Fitting an antibody Fv to ComFB

How can an antibody hold a surface where charged side chains, aromatic rings and exposed backbone lie side by side? Nonpolar groups gain from being covered, while polar groups give up water and need a partner in return. This mixture is the problem posed by a site of helices and loops on competence protein ComFB from Peptococcaceae bacterium BRH_c8a.

Target sequence: MVVNYVEIAVKEIMEKLIEDYGYCKCEICKARALAMTLNDIEPQYVLTDAEFLAAKASFVRPDNYAKLLSITMDSLRKVNESINHDIQLMAMKNIAV

Starting Fv: VH: QVQLQQSRAELARPGASVKMSCKASGYTSTNAIVQWVKQRPGQALEWIGYIVTFNDHTKNNQKFKDKATLTADKSSSTAYMQLSSLTSDDSAVYYCARPESLDEYWGQGTTLTVSS VL: DIVLTQSPAILSVTPGDSVSLSCRASQSVDVELHWYQQRSHESPRLLITYVSIRGSGIPSRFSGNGSGTDFTLNINSVETEDFGMYFCQQSYKRPWTFGGGTKLEIK

Predicted complex (target, then binder):
């Protein structure tokens, strides 16, 4: 199964940042922050376990890790500054057609 | 450019409380993480905790849980730290710091002297 | 708490020398290791964040490397304004902790 490793790494970072800084835990805010973050980072699609491990090794490098952290934090900040759960929920329902 | 201005030096007696301030200027964002750090003369830095000014979320070093109380006033871009039940061990310079992306801005420090 | 042990405690050099400062963590801090400079009577200044990333306005003579438990700050061709204290700090596990520092002094 093809997997975007960047999405996996961002999800882990995002959960840590939400816990550390008290950002909203709802699935709508998390999904919006995730989408915002992934649109700013080149994806890294992997198929095999070997490719997955190579991608993981690449993203423990300080420059790659710091980039993911910075972009993820900016996305979380933006989403949490303008929380409107009802409007965000309606937008997600329209996408899931 | 962000500048952090801390309140003036304090002289206090044992058992008293003091409240220090850290005011941000020269930059517009009121959503900040403000850290507080203690340094005794000639010694290493000691992390006290931080406050997220957006939502007043705090994390404190357990060592300072009953010593330091962190608050913020978002409208004035000012963070506060109150130290209670002062002892001579609380005599130090206290710094505030504000991380911004991959940079970090520091106040000039507030010296507290607790004389017994 | 994660203990950061810095060595040497004091490093005496002549301007123009190149030096390396060590920071060793009691357990892995992954890449969440940062370096600060503190000149006499000044506030700390962020030099390097996440092991190797220079803060804004930090001269290129400062560099960092390492991972896990062993980290190094390098100063290539020390200048007179570089004398002072250097601290490492970890942000991997709360409470965040600092090393005891290395004093860089003129020989």
């Amino acid at each position: 199964m093809v997997v975007n490793y960047v999405e996996i790494a961002v999800k882990e970072i995002m959960e840590k940042l939400i816990e550390d800084y008290g950002y909203c835990k709802c699935e709508i805010c998390k999904a919006r922050a995730l989408a915002m973050t992934l649109n700013d980072i080149e994806p890294q699609y992997v198929l095999t376990d070997a490719e997955f491990l190579a991608a993981k090794a690449s993203f423990v490098r300080p420059d790659n890790y710091a980039k993911l952290l910075s972009i993820t934090m900016d996305s979380l900040r933006k989403v949490n500054e303008s929380i409107n759960h009802d409007i965000q929920l309606m937008a997600m329902k329209n996408i899931a057609v | 450019q962000v500048q952090l201005q801390q309140s003036r030096a304090e002289l206090a007696r044992p058992g008293a409380s003091v409240k220090m301030s850290c005011k941000a200027s020269g930059y517009t964002s009121t959503n900040a993480i403000v850290q507080w750090v203690k340094q005794r003369p000639g010694q290493a830095l000691e992390w006290i905790g931080y406050i997220v000014t957006f939502n007043d979320h705090t994390k404190n070093n357990q060592k300072f849980k009953d010593k330091a109380t962190l608050t913020a006033d978002k409208s004035s871009s000012t963070a506060y730290m109150q130290l209670s039940s002062l002892t001579s061990d609380d005599s130090a310079v206290y710094y505030c710091a504000r991380p911004e992306s991959l940079d970090e801005y520091w106040g000039q420090g507030t010296t507290l002297t607790v004389s017994s | 708490d994660i203990v950061l042990t810095q060595s040497p405690a004091i490093l005496s050099v002549t301007p123009g020398d190149s030096v390396s400062l060590s920071c060793r963590a009691s357990q892995s801090v992954d890449v969440e290791l940062h370096w600060y400079q503190q000149r006499s009577h000044e506030s700390p200044r962020l030099l390097i964040t996440y092991v190797s990333i220079r803060g804004s306005g930090i001269p290129s003579r400062f560099s960092g490397n390492g991972s896990g438990t062993d980290f190094t700050l390098n100063i290539n061709s020390v200048e007179t304004e570089d004398f002072g204290m250097y601290f490492c700090q970890q942000s991997y596990k709360r409470p965040w902790t600092f090393g005891g520092g290395t004093k860089l002094e003129i020989k």

HC and LC denote the binder's heavy and light chains, and numbering is sequential along each chain. All structures and effects here come from computation, and none has been measured in an experiment. Each variant is compared with the reference, the best design up to that point. At the start, HC CDR-H2 lies against target D20, Y21 and G22, while LC CDR-L1 and CDR-L2 meet the target helix bearing P62 and Y65.

What follows from HC H to Y at position 57, with LC V to L at position 31 and Y to D at position 92? Computed binding is about unchanged, and the reference stays. HC Y57 hydrogen bonds to the backbone of target E19 instead of D20, LC L31 reaches target V60, and LC D92 makes a backbone hydrogen bond with target K16. HC K59 loses its salt bridge to target E19, so gains and losses may cancel.

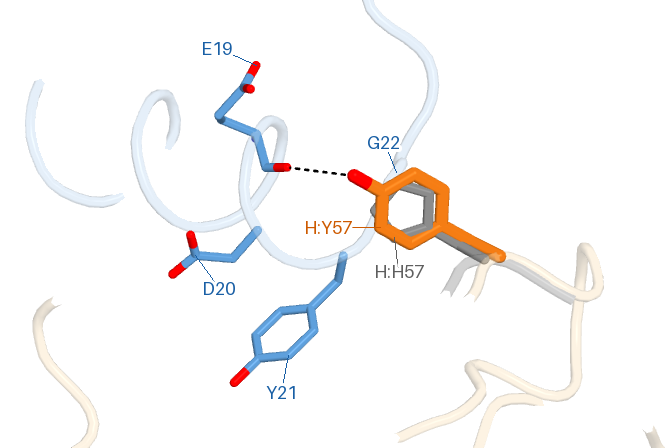
HC H to Y at position 57 beside target E19 to G22, with the old side chain gray, the new one orange and target residues blue, as in all close-ups. Each close-up shows one of several predicted models, with close polar atoms joined by dashes; the discussion ignores those that don't recur across predictions.

What if LC V to L at position 31 comes instead with LC W to Y at position 96 and HC S to G at position 101? This set is predicted to strengthen binding and becomes the reference. The longer leucine adds target V60 to the P62 and Y65 that valine touched, though LC V51 leaves P62. The other two positions, in CDR-L3 and CDR-H3, hardly meet the target. Broader nonpolar contact may help, but no single mutation can be credited.

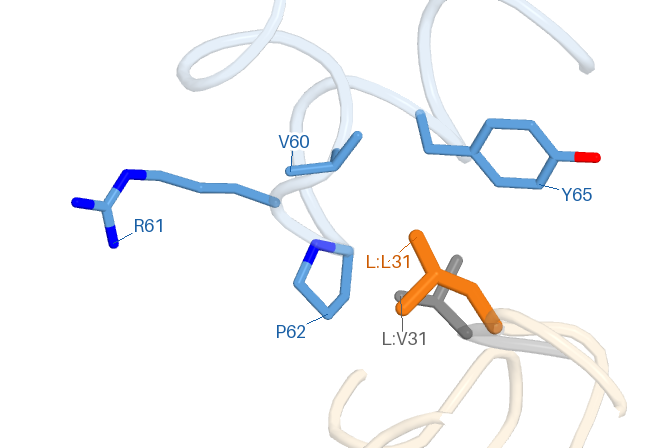
LC V to L at position 31 with target V60, R61, P62 and Y65.

How does the design respond to HC I to A at position 33 and H to F at position 57, plus LC L to V at position 31 and S to Y at position 52? Computed binding goes down, and no reliable pose emerges. In the reference, HC I33 and H57 both touch target Y21, LC L31 reaches V60, and LC S52 grazes P62. Shortening two nonpolar side chains could loosen the fit, but the new contacts are unknown.

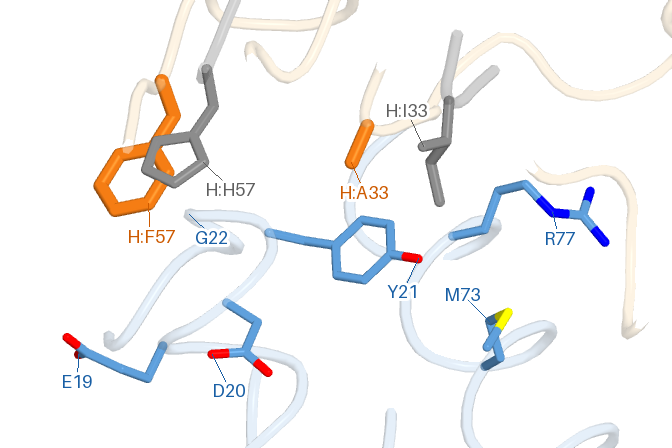
HC H to F at position 57 and I to A at position 33, with target E19 to G22, M73 and R77.

What does LC Y to D at position 92 do alone? It is predicted to be advantageous and is carried forward. The CDR-L3 tyrosine only brushed target K16, the aspartate has no steady contact, and HC N31 loses a hydrogen bond to target E81. The contacts do not explain the gain, although a negative charge near a lysine might contribute.

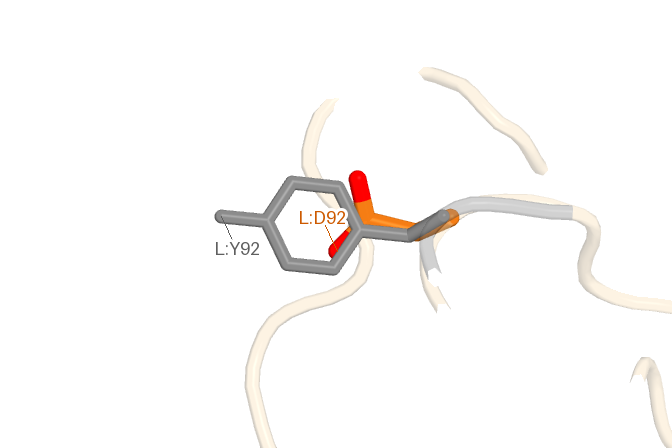
LC Y to D at position 92, with no target residue close enough to be drawn.

What is the effect of HC N to R at position 55? It is predicted to weaken binding and is not kept. The CDR-H2 asparagine hydrogen bonds to the backbone of target Y21 and G22, whereas arginine keeps only the G22 bond. In this setting, the long side chain seems to give up a polar contact without compensation.

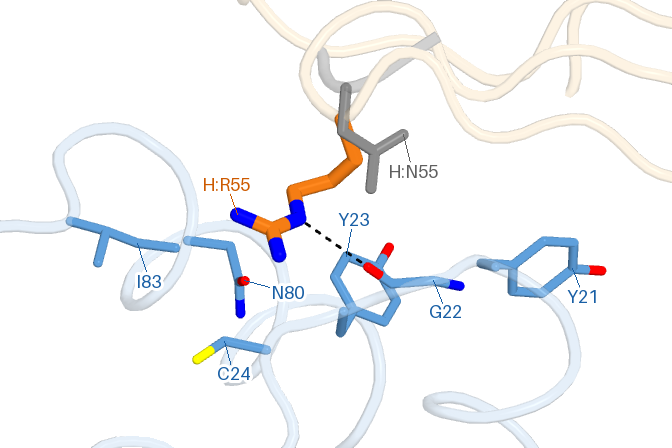
HC N to R at position 55 near target Y21 to C24, N80 and I83.

How about HC I to F at position 33, in CDR-H1? This mutation is computed to be unfavorable. Phenylalanine still touches target Y21, but HC Y50 loses that ring, and HC H57 and K59 lose their contacts with target D20. LC R94 gains a salt bridge to target E19, yet the bulkier side chain appears to displace useful neighbors.

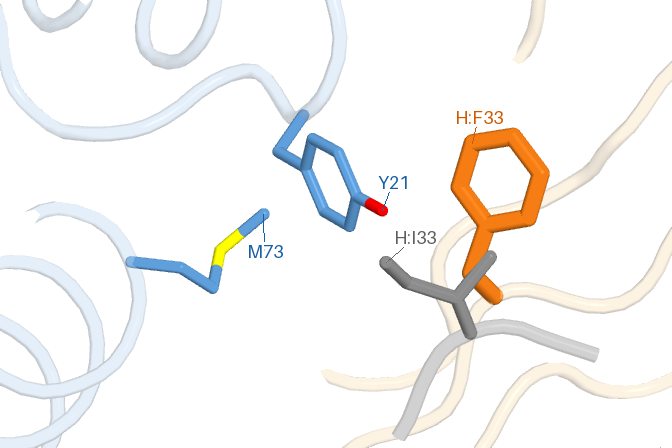
HC I to F at position 33 with target Y21 and M73.

What happens with HC V to L at position 52, F to Y at position 54 and L to E at position 102, plus LC L to K at position 31? Computed binding falls sharply, and the pose changes. HC positions 52 and 54 leave target Y21, N80 and E81 for D86, M90 and K93. HC E102 and LC K31 find no steady partner. A lysine plausibly suits the nonpolar patch at target V60 and P62 poorly, though it is not tested alone.

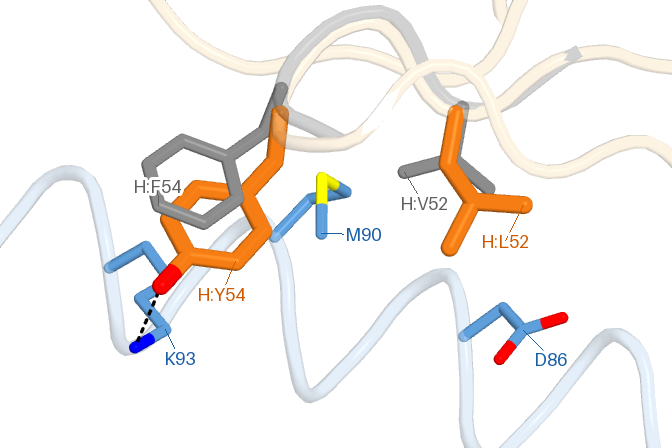
HC F to Y at position 54 and V to L at position 52 near target D86, M90 and K93, with the reference laid onto the variant's pose.

How do HC N to D at position 31 and N to R at position 55 fare alongside LC L to V at position 31 and R to L at position 94? They are predicted to destabilize the complex greatly. HC D31 only skims target R77 and E81, where asparagine made backbone hydrogen bonds. HC R55 trades its bond to target Y21 for contact with Y23. LC V31 gives up target V60, and LC L94 cannot replace arginine's salt bridge to target D20. These losses probably add up.

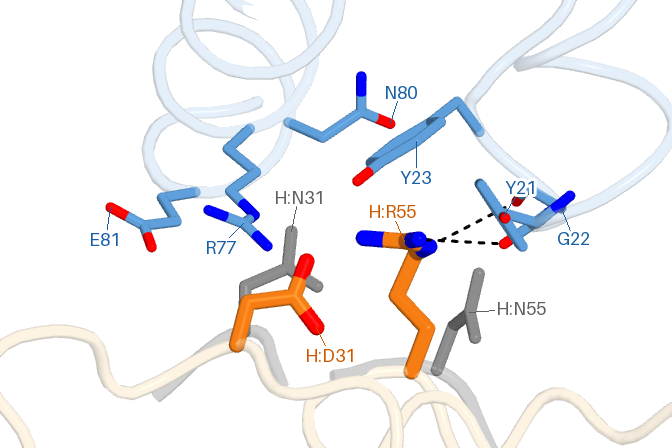
HC N to R at position 55 and N to D at position 31, with target Y21 to Y23, R77, N80 and E81.

What comes of LC R to K at position 94 by itself? It is predicted to be tolerated, with no clear gain, so arginine stays. Lysine preserves the salt bridge to target D20, although it lies near the like charge of target K16 and HC N31 slips off E81. The positive charge seems to matter more than which side chain carries it.

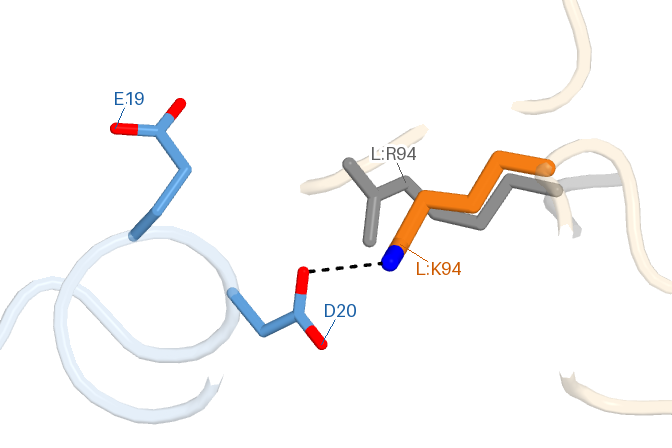
LC R to K at position 94 beside target E19 and D20.

And LC L to F at position 31? Computed binding goes down. The ring keeps target V60, P62 and Y65 and adds R61, while LC V51 regains P62. These extra contacts do not account for the decline; a flexible leucine may simply fit the patch better than a flat ring.

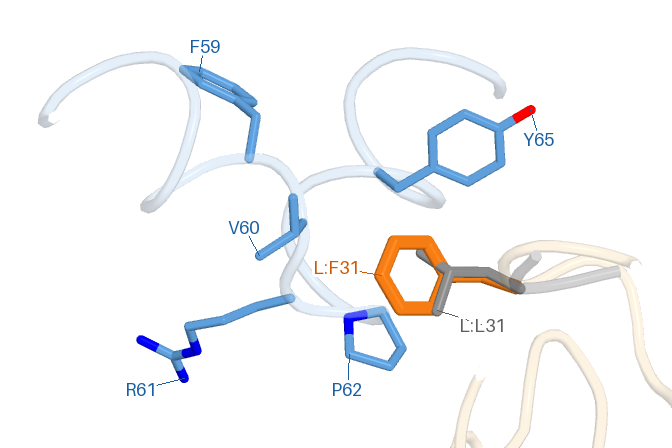
LC L to F at position 31 with target F59 to P62 and Y65.

What results from HC N to R at position 55 and H to Y at position 57, with LC S to D at position 91 and Y to K at position 96? The combination is predicted to stabilize the complex and becomes the reference. HC R55 keeps the backbone bond to target G22 and now lies along Y23, C24 and N80, while HC F54 gains Y23 and R77. HC Y57 covers target Y21 and G22 without histidine's bond to D20, and HC K59 loses its salt bridge to E19. LC D91 and K96 touch the target only lightly. Since R55 alone was unfavorable, its value probably depends on its companions, or they supply the gain.

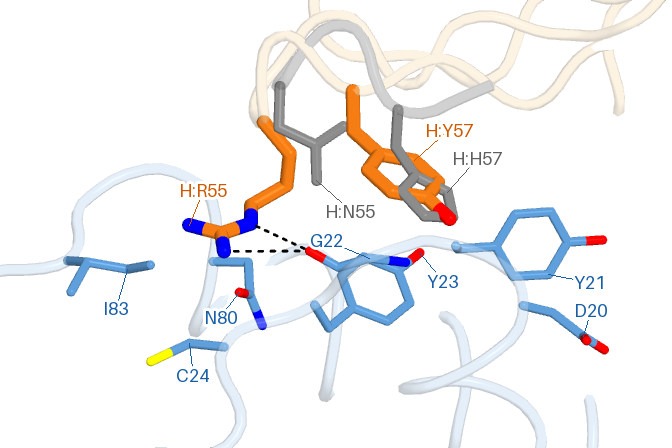
HC N to R at position 55 and H to Y at position 57, with target D20 to C24, N80 and I83.

Where do HC N to D at position 31 and T to P at position 53 lead, together with LC I to V at position 53 and R to L at position 94? They are predicted to weaken binding severely. HC D31 forms a salt bridge with target R77 but faces the like charge of E81, to which asparagine hydrogen bonded. LC L94 loses arginine's salt bridge to target D20 and hydrogen bond to Y21. LC V53 settles against target P62 and D63, and HC P53 makes no steady contact. The charge changes are plausible causes, though proline could also distort CDR-H2.

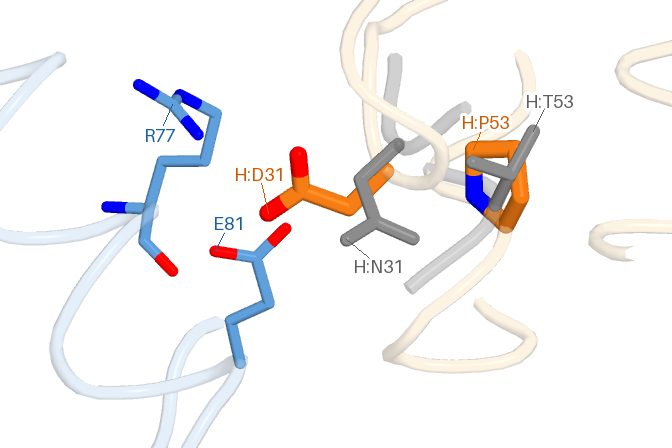
HC N to D at position 31 and T to P at position 53, with target R77 and E81.

What about HC Y to S at both positions 50 and 57, with LC Y to W at position 50 and R to K at position 94? The variant is computed to be highly unfavorable, and the pose shifts. Neither serine holds the target, whereas both tyrosines lay against Y21. LC W50 exchanges target A66 for K16 and L17, and LC K94 retains the salt bridge to D20. Because that lysine was tolerated earlier, suspicion falls on the missing rings or the larger tryptophan.

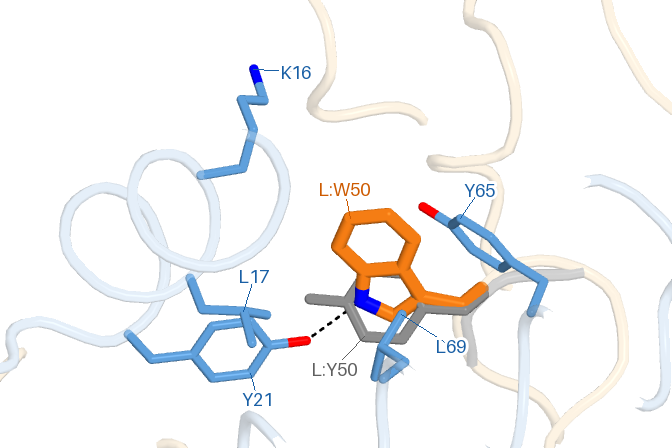
LC Y to W at position 50 near target K16, L17, Y21, Y65 and L69, with the reference laid onto the variant's pose.

What do HC F to Y at position 54, LC Y to H at position 50 and LC R to I at position 94 do together? They are predicted to be damaging. HC Y54 keeps its contacts and adds a hydrogen bond to target Y23, and LC H50 still meets target Y65, A66 and L69. LC I94 loses hold of target D20 and Y21, making the missing salt bridge the likeliest explanation.

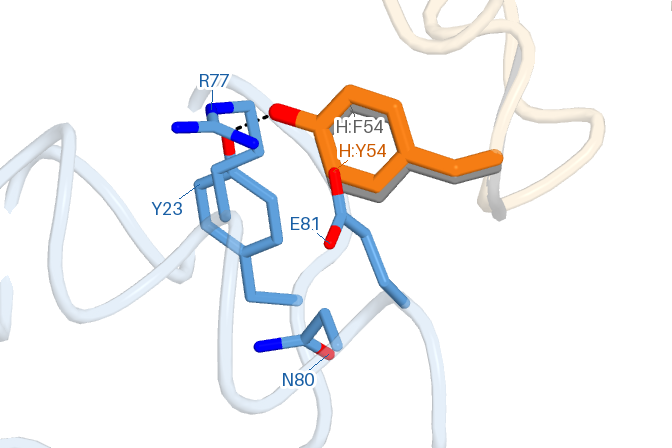
HC F to Y at position 54 with target Y23, R77, N80 and E81.

How does the complex take HC N to K at position 31 and K to H at position 59, with LC L to D at position 31? Computed binding drops steeply, and the Fv cannot be placed with confidence. The original residues touch target E81, D20 and the V60, P62 and Y65 patch, respectively. Burying aspartate against that patch could be costly, and HC K31 might be repelled by target R77, but neither idea can be checked without a pose.

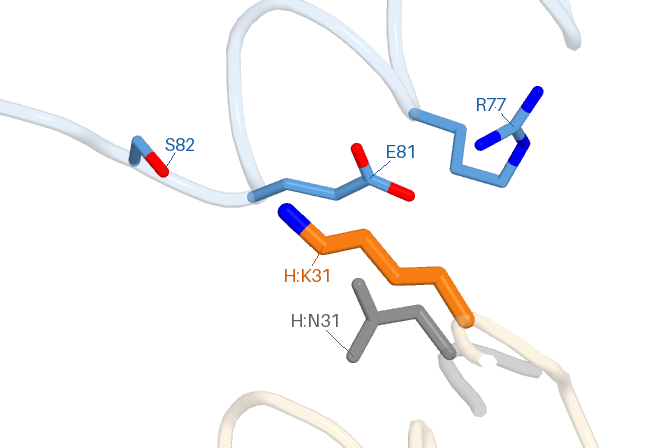
HC N to K at position 31 near target R77, E81 and S82, with the variant laid onto the reference pose.

What follows when HC Y to S at position 57 joins LC E to F at position 32, R to N at position 94 and K to M at position 96? The set is predicted to destabilize the complex strongly, leaving no trustworthy pose. It removes the HC ring beside target Y21, the LC E32 group that hydrogen bonds to target Y65, and the LC charge paired with target D20. LC K96 had only a glancing contact. The individual costs cannot be separated.

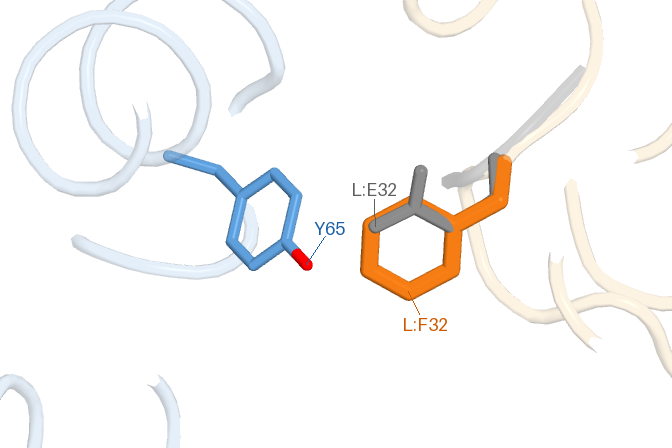
LC E to F at position 32 beside target Y65, with the variant laid onto the reference pose.

What is the outcome of HC Y to F at position 50, K to R at position 59 and L to Y at position 102, plus LC K to R at position 96? The variant is predicted to weaken binding. New hydrogen bonds run from HC R59 to the backbone of target E19, from HC Y102 to that of A66 and K67, and from LC R96 to target Y21. However, HC F50 lacks the hydroxyl that bonded to the backbone of target D20, LC R94 sits less closely against D20, and LC D92 loses its bond to K16. The new bonds apparently do not repay these losses.

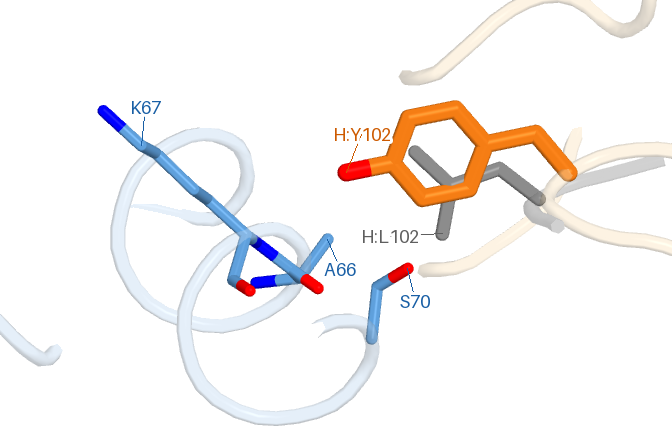
HC L to Y at position 102 with target A66, K67 and S70.

And HC Y to W at position 50, V to F at position 52 and L to V at position 102? These mutations are predicted to be very damaging, and the pose is uncertain. HC Y50 and V52 both lie against target Y21, so enlarging them may crowd it, while also removing the hydroxyl that bonds to D20. Valine may fall short of target A66, which HC L102 touched.

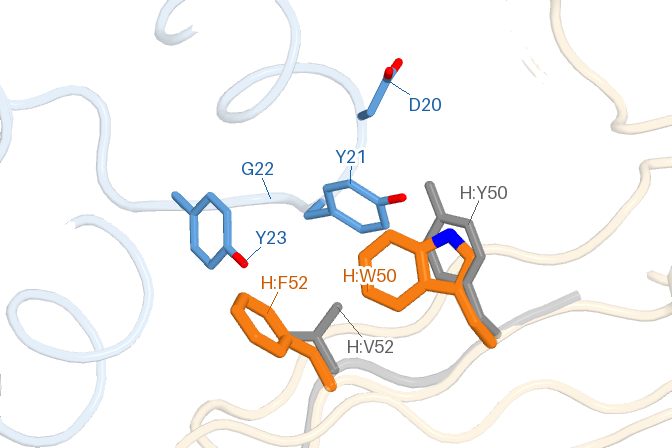
HC V to F at position 52 and Y to W at position 50 near target D20 to Y23, with the variant laid onto the reference pose.

The best design overall carries HC R55, Y57 and G101 with LC L31, D91, D92 and K96. It is predicted to bind far better than the starting Fv, with moderate confidence in the modelled interface.

Final Fv: VH: QVQLQQSRAELARPGASVKMSCKASGYTSTNAIVQWVKQRPGQALEWIGYIVTFRDYTKNNQKFKDKATLTADKSSSTAYMQLSSLTSDDSAVYYCARPEGLDEYWGQGTTLTVSS VL: DIVLTQSPAILSVTPGDSVSLSCRASQSVDLELHWYQQRSHESPRLLITYVSIRGSGIPSRFSGNGSGTDFTLNINSVETEDFGMYFCQQDDKRPKTFGGGTKLEIK

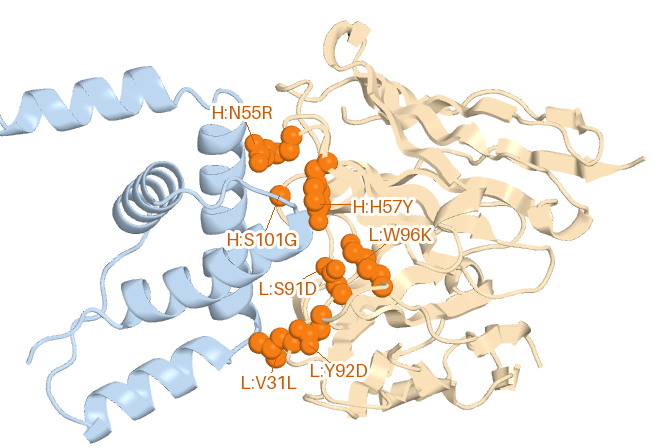
The whole final complex, with the target pale blue, the binder pale orange and side chains that differ from the start as orange spheres.

For this target, the predictions favor enclosing Y21 with medium-sized nonpolar residues at HC 33 and 52 and rings at HC 50 and 57, keeping the HC Y50 hydroxyl for the backbone of target D20. The D20 side chain calls for a positive partner at LC 94, either arginine or lysine. Toward target Y23, N80 and E81, the favored design offers a neutral amide at HC 31, a ring at HC 54 and arginine at HC 55, the last only with its accompanying mutations.

Along the target helix from V60 to L69, the predictions favor leucine at LC 31, a hydrogen bond acceptor at LC 32 and tyrosine at LC 50. Aspartate is preferred to tyrosine at LC 92. Phenylalanine at HC 33 or LC 31 is best avoided. On weaker evidence from combined mutations, so are serines in place of the rings around target Y21, an uncharged residue at LC 94, and a charge at position 31 of either chain.